# Side-chain swaps in a nanobody against an Acidihalobacter phosphatase

The starting design is a 116-residue nanobody modelled against a protein-tyrosine-phosphatase from Acidihalobacter. Every structure and change in binding described here is computed rather than measured.

Target sequence: MPYKRPARVLFVATDTAAADIGARAARLGAGWIEPRAALAPPQATALAWADLVVSLDQDARDTLPPLPPIARHVHWPPASATEREQRIRGMLGGLRLLSRIEEDTA

Starting design: EVQLVESGGGLVQAGGSLRLFCAASGFRFSSYKAAWLRQAPGKRREWVALITKNGKTVYADSVKDRFTISRDNAKNTVSLQMNSLKPEDTAIYFCARNKSGNNWLWGQGTQVTVSS

Backbone model:
């Protein structure tokens, strides 16, 4: 029986930016996302876990292997803390929109 | 027409070696990262090895130190050298290329069977 769960978001970077952004996403997106952080390249189990993979620098993007077909990848270039927070809020807005669409079609 | 064609699969004894090739047509591999994936019977397709445009390589833990991905941009090919093969490596092996997102182009695959 399928049922809605928080989106599993994996943040991937070559430095500690993934952990920093993951912690902020956890606070801002409580109930909507379950964030994790990984150093590039992430382990296969992390990739299999994720619904969305977010690469935070070019090397993280370039070394990202194929994801499961239903998973998505987006790239967030290096940015200020303010820009990164705006991206997190935009991601949460998109998840809210998808939740409304699913309710209408269920 | 954009295509990837895998070759070099076959039957090999455990402990043996095999080299797979992936030929691209309709595009230049030099503009893309490439990967090998495999799908064993009853299992989901899993990635095995990746090579970036600039030649950096990444391997799944299960094949690290046994498999080597390489590219030859002049021949427009990518290859996978597989050493110390185990029965668990039995699968259909797929070549893939990607530039951005999770939009990979796949080949048709080549069968590798490792007998004990």
């Amino acid at each position: 029986m399928p049922y809605k769960r928080p989106a599993r978001v994996l943040f991937v970077a070559t430095d500690t930016a993934a952990a920093d952004i993951g912690a902020r996403a956890a606070r801002l997106g409580a109930g909507w996302i379950e964030p994790r952080a990984a150093l590039a390249p992430p382990q296969a189990t992390a990739l299999a876990w994720a619904d969305l993979v977010v690469s935070l620098d070019q090397d993280a993007r370039d070394t990202l292997p194929p994801l499961p077909p239903i998973a998505r990848h987006v790239h967030w270039p290096p940015a200020s803390a303010t820009e990164r927070e705006q991206r997190i809020r935009g991601m949460l807005g998109g998840l809210r929109l998808l939740s409304r669409i699913e309710e209408d079609t269920a | 027409e954009v295509q990837l064609v895998e070759s070099g699969g076959g039957l090999v004894q455990a402990g043996g070696s095999l080299r797979l090739f992936c030929a691209a047509s309709g595009f230049r591999f030099s503009s893309y990262k490439a990967a090998w994936l495999r799908q064993a019977p009853g299992k989901r397709r899993e990635w095995v090895a990746l090579i970036t445009k600039n030649g950096k390589t990444v391997y799944a833990d299960s094949v690290k130190d046994r498999f080597t991905i390489s590219r030859d941009n002049a021949k427009n090919t990518v290859s996978l050298q597989m050493n110390s093969l185990k029965p668990e490596d039995t699968a259909i092996y797929f070549c893939a290329r990607n530039k951005s997102g999770n939009n990979w182009l796949w080949g048709q695959g080549t069968q590798v069977t490792v007998s004990s």

Residues are numbered sequentially along each chain, not by an antibody scheme. The binder sits over a proline-rich target loop, with its Ala35, Leu37, Trp47, Leu50, Trp104 and Trp106 gathered around target Pro65 and Pro66. CDR2 covers target Thr63, while Lys33 in CDR1 and Asn102 in CDR3 hydrogen-bond to the target backbone. Each mutant is made from, and compared with, the parent sequence, meaning the best binder so far.

## Val58Leu, Gly101Asn and Asn102Trp

Val58 in CDR2 rests on target Pro41 and Thr63. In CDR3, Gly101 grazes target His73, and Asn102 hydrogen-bonds to the backbone of target Leu67, Pro68 and Ala71. Together, the swaps seem strongly unfavorable to predicted binding. No reliable pose emerges, and this mutant cannot separate their effects.

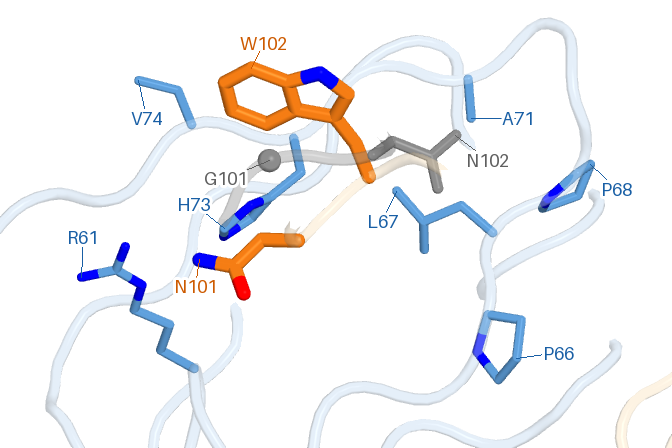
Asn102Trp and Gly101Asn, with old side chains in gray, new ones in orange, and target residues including Leu67 and His73 in blue. These views use one predicted model apiece and draw its polar contacts as dashes; the text follows the consensus of the predictions, so the two can differ.

## Val58Ile

This swap adds a carbon to the valine lying against target Pro41 and Thr63. Introduced into this binder, it is a predicted setback. Isoleucine touches the same residues, so the contacts do not explain the loss.

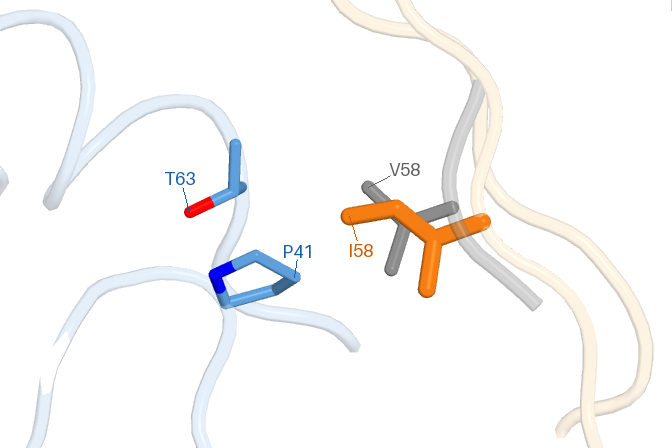
Val58Ile beside target Pro41 and Thr63.

## Asn102Trp

Binder Asn102, which bonds to the target backbone and leans on target Leu67, now changes alone. The substitution sharply reduces predicted affinity. The binder cannot be placed with confidence, probably because a bulky indole cannot reproduce the small amide's hydrogen bonds.

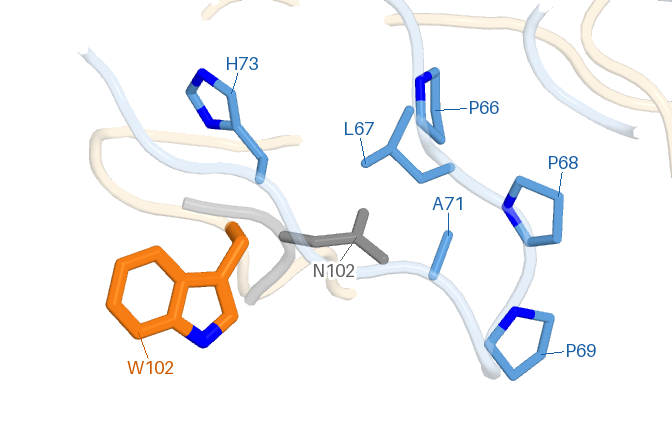
Asn102Trp near target Leu67, Pro68 and Ala71.

## Val58Phe

An aromatic ring replaces the valine over target Pro41 and Thr63. The swap appears favorable to modelled binding, and this mutant becomes the parent sequence. Phe58 keeps both partners, and its flat face may fit the proline ring better. Elsewhere, binder Trp47 trades target Pro66 for Pro41, binder Arg44 reaches target Ala48, and binder Ala35 leaves target Pro66. Binder Lys33 shifts a hydrogen bond from the backbone of target Arg61 to that of Asp62.

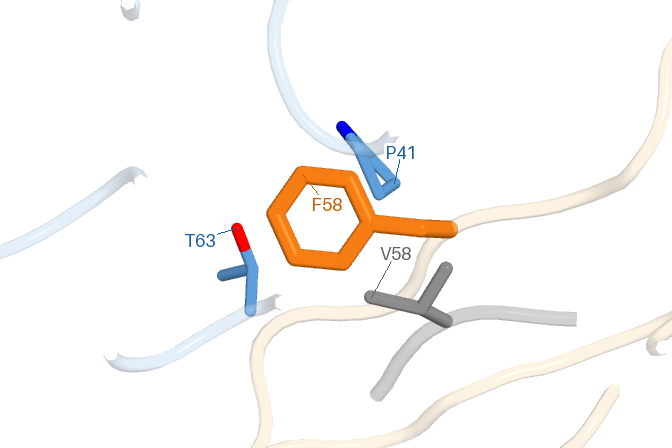
Val58Phe beside target Pro41 and Thr63.

## Leu50Phe

Leu50 in CDR2 nestles against target Thr63 and Pro65. Phenylalanine here is a large setback for predicted binding. No dependable pose results, suggesting that the ring fits poorly in the space leucine fills.

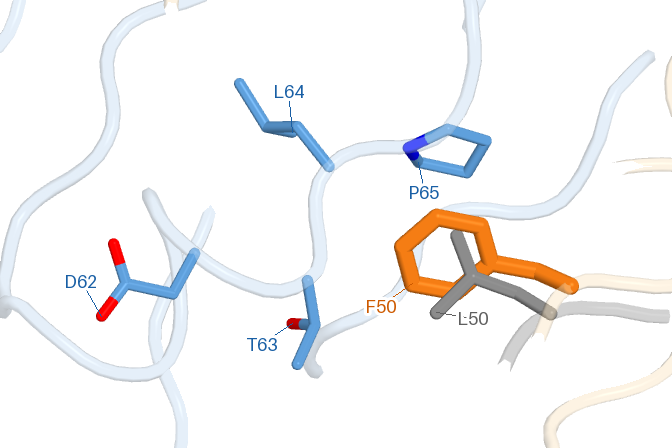
Leu50Phe near target Thr63 and Pro65.

## Ala34Val, Thr57Ala and Gly101Asp

In the parent sequence, Ala34 in CDR1, Thr57 in CDR2 and Gly101 in CDR3 have no lasting target contact. The substitutions enhance predicted affinity, and all are carried forward. Asp101 forms a salt bridge with target Arg61 and lies against target His73, while Val34 and Ala57 stay uninvolved. Binder Lys33 regains target Arg61, binder Ala35 regains target Pro66, and binder Asn102 moves a backbone bond from target Leu67 to His73. The new charge pair is a plausible cause, though no mutant isolates it.

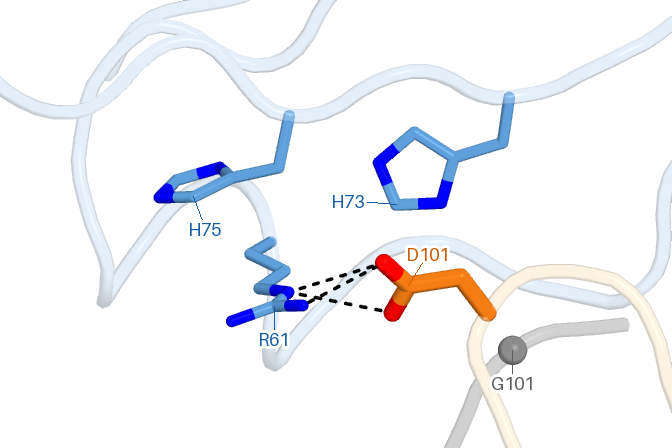
Gly101Asp with target Arg61, His73 and His75.

## Lys33Tyr, Thr52Val and Trp104Phe

Binder Lys33 bonds to the backbone of target Arg61, Asp62 and Leu64. Thr52 in CDR2 brushes target Asp62 and Thr63, and Trp104 in CDR3 covers target Pro65 and Pro66. The combination seems highly unfavorable to computed binding. No trustworthy pose remains, perhaps because both the lysine's amine and the tryptophan's broad ring are gone.

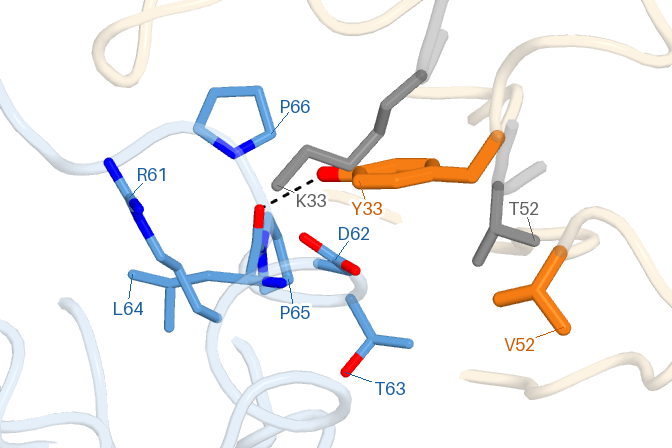
Lys33Tyr and Thr52Val near target Arg61 through Pro66.

## Lys33Asn

A short, neutral amide replaces the lysine that reaches the backbone of target Arg61, Asp62 and Leu64. In this binder, the swap is a modelled setback. Asn33 keeps only the bond to Asp62, and binder Leu50, Asp101 and Asn102 also lose contacts. Asparagine probably lacks the reach to span these backbone carbonyls.

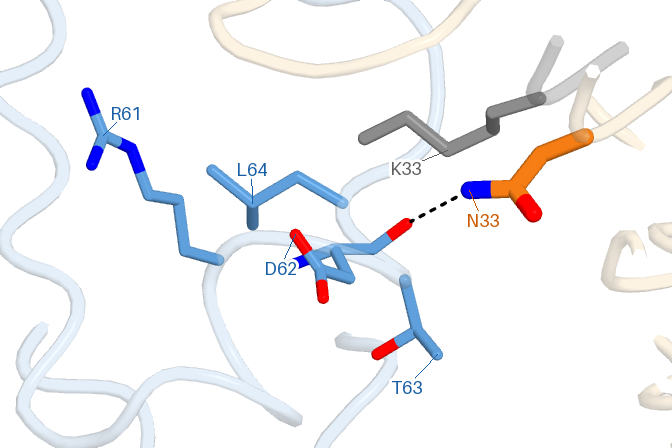
Lys33Asn with target Arg61, Asp62 and Leu64.

## Asn98Glu

Asn98 in CDR3 makes no consistent contact with the target. The substitution enhances predicted affinity and joins the parent sequence. Glu98 has no steady partner either, but binder Asp101 gains a hydrogen bond to target His73, and binder Asn102 returns from target His73 to Leu67. The benefit may be indirect, arising from how CDR3 settles.

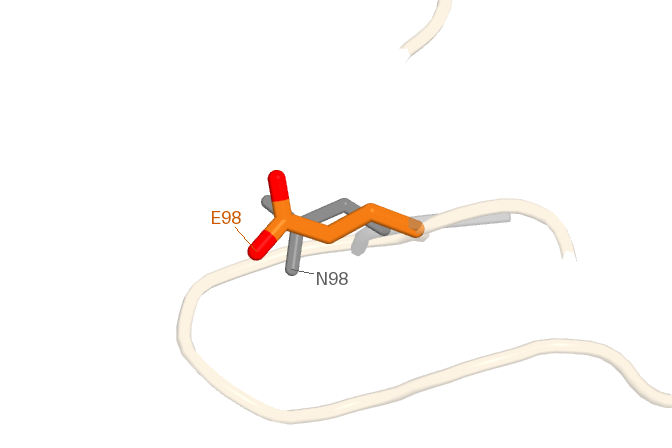
Asn98Glu, with no target residue close enough to draw.

## Lys33Arg, Leu50Ile and Asp101Gly

Binder Lys33 holds the target backbone, Leu50 touches target Thr63 and Pro65, and Asp101 bonds to target His73. Placed in the parent sequence, these swaps look very unfavorable to predicted binding. Arg33 misses target Arg61, Ile50 loses target Thr63, and Gly101 gives up target His73. Any of these losses could contribute.

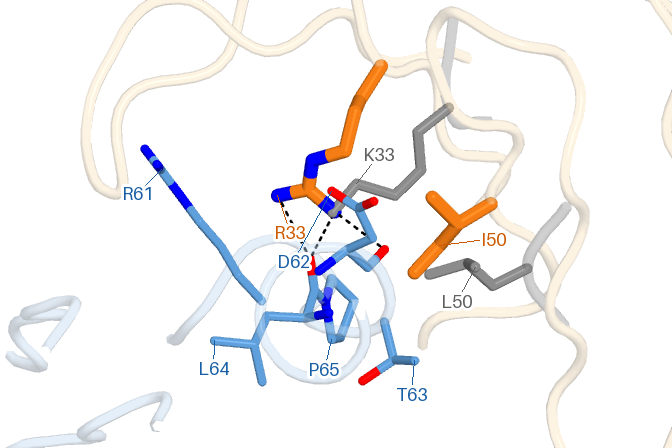
Lys33Arg and Leu50Ile near target Arg61 through Pro65.

## Leu50Met, Tyr59His and Asn102Asp

In CDR2, Leu50 meets target Thr63 and Pro65, and Tyr59 skims target Gln43. Binder Asn102 bonds to the backbone of target Leu67. Introduced together, the swaps are a predicted setback. Met50 adds target Pro41 and Leu64, His59 has no stable contact, and Asp102 turns to target His73. The wider packing may not repay the lost backbone bond, but the effects are entangled.

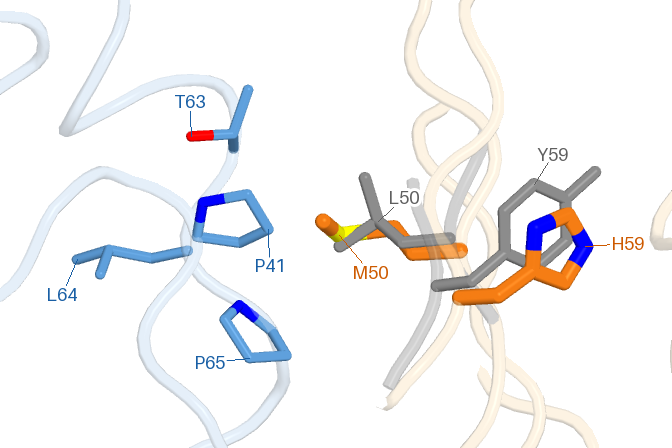
Leu50Met and Tyr59His with target Pro41, Thr63, Leu64 and Pro65.

## Ala35Leu

Ala35 in CDR1 sets its methyl group against target Pro66. The leucine substitution reduces computed affinity. Leu35 touches target Pro65 instead, and binder Leu50 loses that proline, which suggests crowding between binder neighbors.

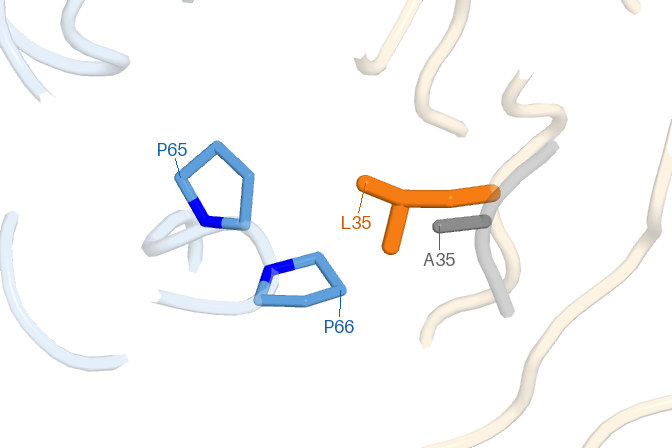
Ala35Leu beside target Pro65 and Pro66.

## Phe58Thr

A small polar side chain replaces the ring on target Pro41 and Thr63. This seems unfavorable to predicted binding. Thr58 retains both partners but, branched like valine and isoleucine, probably covers them less well than a flat ring.

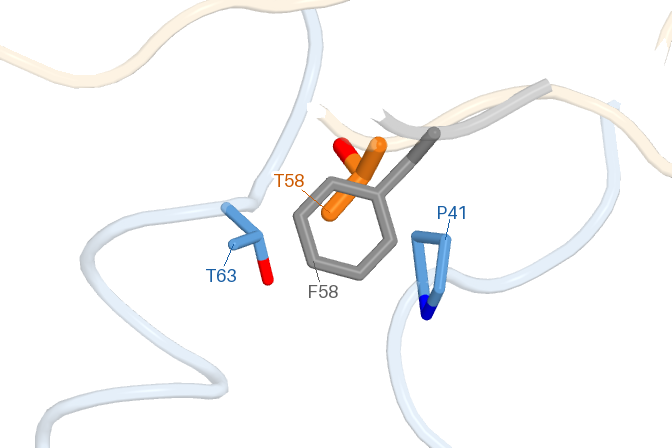
Phe58Thr beside target Pro41 and Thr63.

## Leu50His

A polar ring replaces the leucine against target Thr63 and Pro65. In this binder, it is a major setback for modelled binding. His50 keeps target Pro65 and bonds to the backbone of target Asp62, but the pose shifts. Binder Lys33 loses its own bond there, and binder Trp47 leaves target Pro41. Accommodating the ring apparently costs more than the new bond returns.

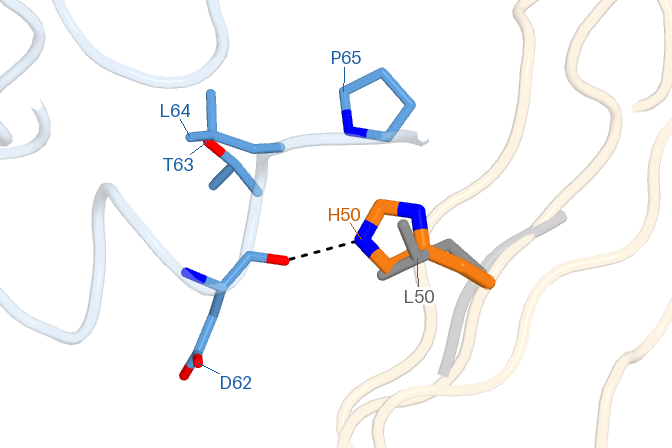
Leu50His near target Asp62 through Pro65, with the old binder laid onto the new pose.

## Leu50Phe in the updated parent sequence

Binder Leu50 still contacts target Thr63 and Pro65, but the parent sequence has since acquired Val34, Ala57, Glu98 and Asp101. The substitution greatly reduces predicted affinity. Phe50 adds target Pro41, yet binder Lys33 loses target Arg61, binder Arg44 loses target Ala48, and binder Trp104 loses target Pro65. The ring may wedge the surfaces apart.

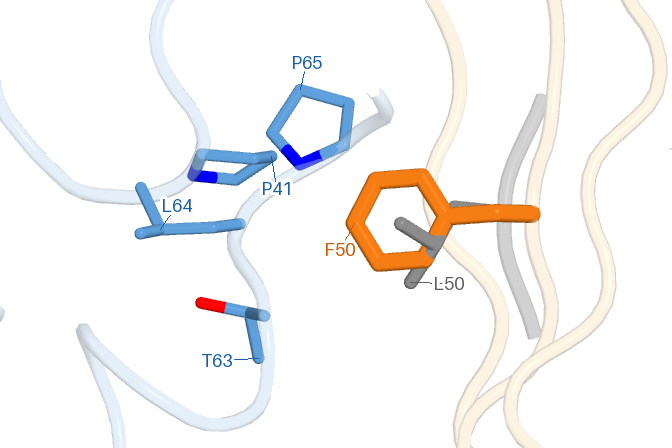
Leu50Phe with target Pro41, Thr63 and Pro65.

## Trp104Asp

A small acid replaces the indole covering target Pro65 and Pro66. The swap appears deeply unfavorable to computed binding. No convincing pose is found, probably because a carboxylate offers the prolines little nonpolar surface and is costly to bury.

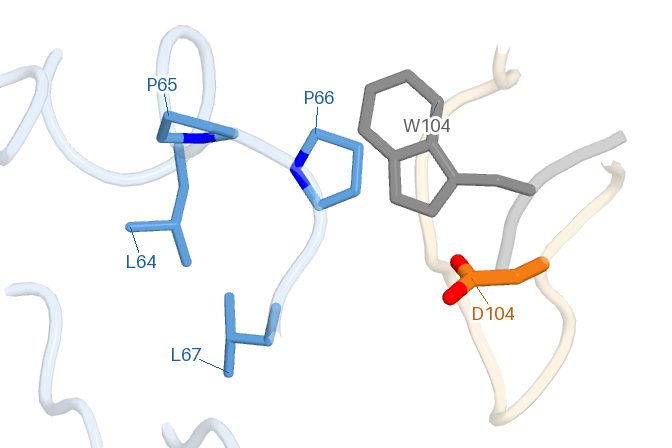
Trp104Asp near target Pro65 and Pro66.

## Lys33His

Histidine replaces the lysine bonded to the backbone of target Arg61, Asp62 and Leu64. Introduced here, it is a severe predicted setback. The binder's placement becomes uncertain, plausibly because a short, mostly neutral ring cannot stand in for a flexible, charged chain.

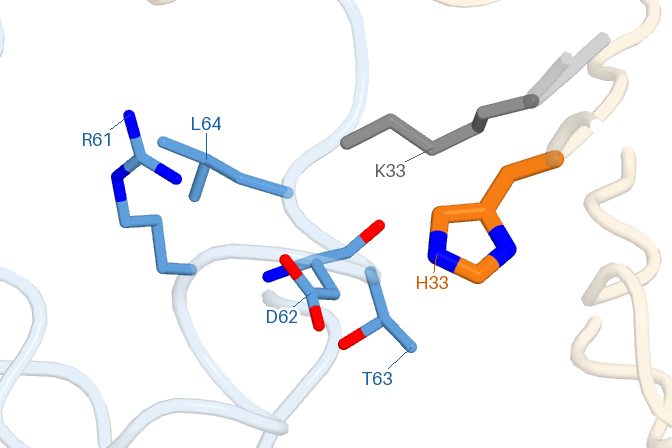
Lys33His near target Arg61, Asp62 and Leu64.

## Leu50Val, Asp101His and Asn102Ile

Binder Leu50 lies on target Thr63 and Pro65, while binder Asp101 and Asn102 bond to target His73 and Leu67, respectively. These substitutions markedly reduce expected affinity. No reliable pose is available to interpret, though thinner packing and lost CDR3 hydrogen bonds could both matter.

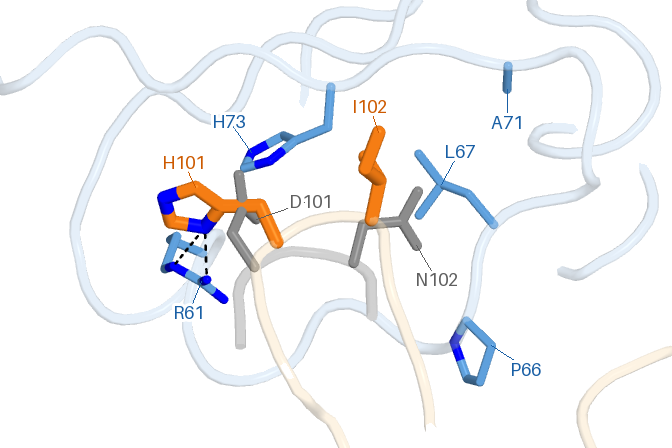
Asp101His and Asn102Ile near target Arg61, Leu67 and His73.

## Trp104Ile

A smaller hydrophobic residue replaces the tryptophan spanning target Pro65 and Pro66. This seems strongly unfavorable to predicted binding. Ile104 reaches only Pro66, and binder Asn102 lets go of target Leu67. The position appears to need breadth as well as nonpolar character.

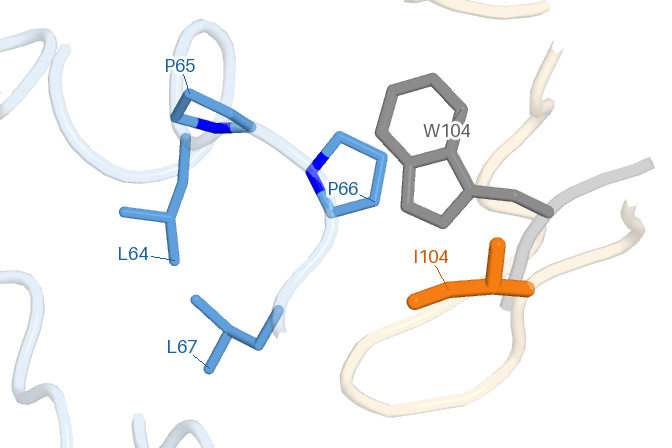
Trp104Ile with target Pro65, Pro66 and Leu67.

## The resulting design and what the target wants

The best design carries Ala34Val, Thr57Ala, Val58Phe, Asn98Glu and Gly101Asp. It is predicted to bind far better than the start, with a confidently modelled interface.

Final sequence: EVQLVESGGGLVQAGGSLRLFCAASGFRFSSYKVAWLRQAPGKRREWVALITKNGKAFYADSVKDRFTISRDNAKNTVSLQMNSLKPEDTAIYFCAREKSDNNWLWGQGTQVTVSS

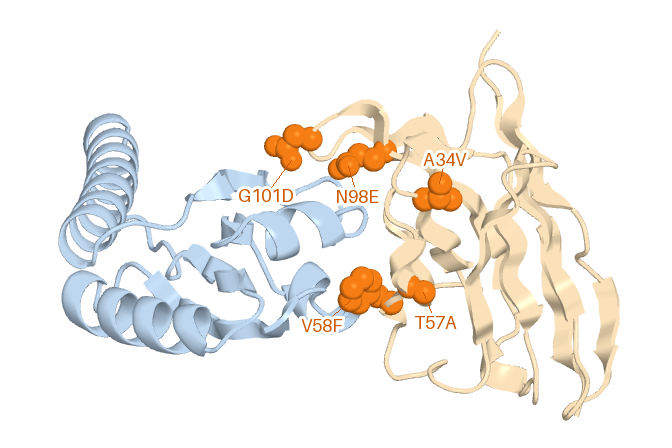
The whole final complex, with the target in pale blue, the binder in pale orange and side chains that differ from the start as orange spheres.

The predictions favor a closely fitted nonpolar surface around target Pro65 and Pro66: a broad tryptophan at binder position 104, leucine at 50 and a small alanine at 35, supported by framework Leu37, Trp47 and Trp106. They also prefer phenylalanine at binder position 58, over target Pro41 and Thr63.

Around that core, they favor the long, charged Lys33 for the backbone of target Arg61, Asp62 and Leu64, and the compact amide of Asn102 for that of target Leu67. Binder Glu98 is preferred despite having no steady contact. Binder Asp101 appears to suit target His73, although it is only tested alongside other swaps.

On the binder, the predictions argue against rings at 50, extra bulk at 35 or 102, shorter residues at 33, small branched ones at 58 and smaller ones at 104. Added contacts are no guarantee of a predicted gain when they displace existing backbone hydrogen bonds or proline packing.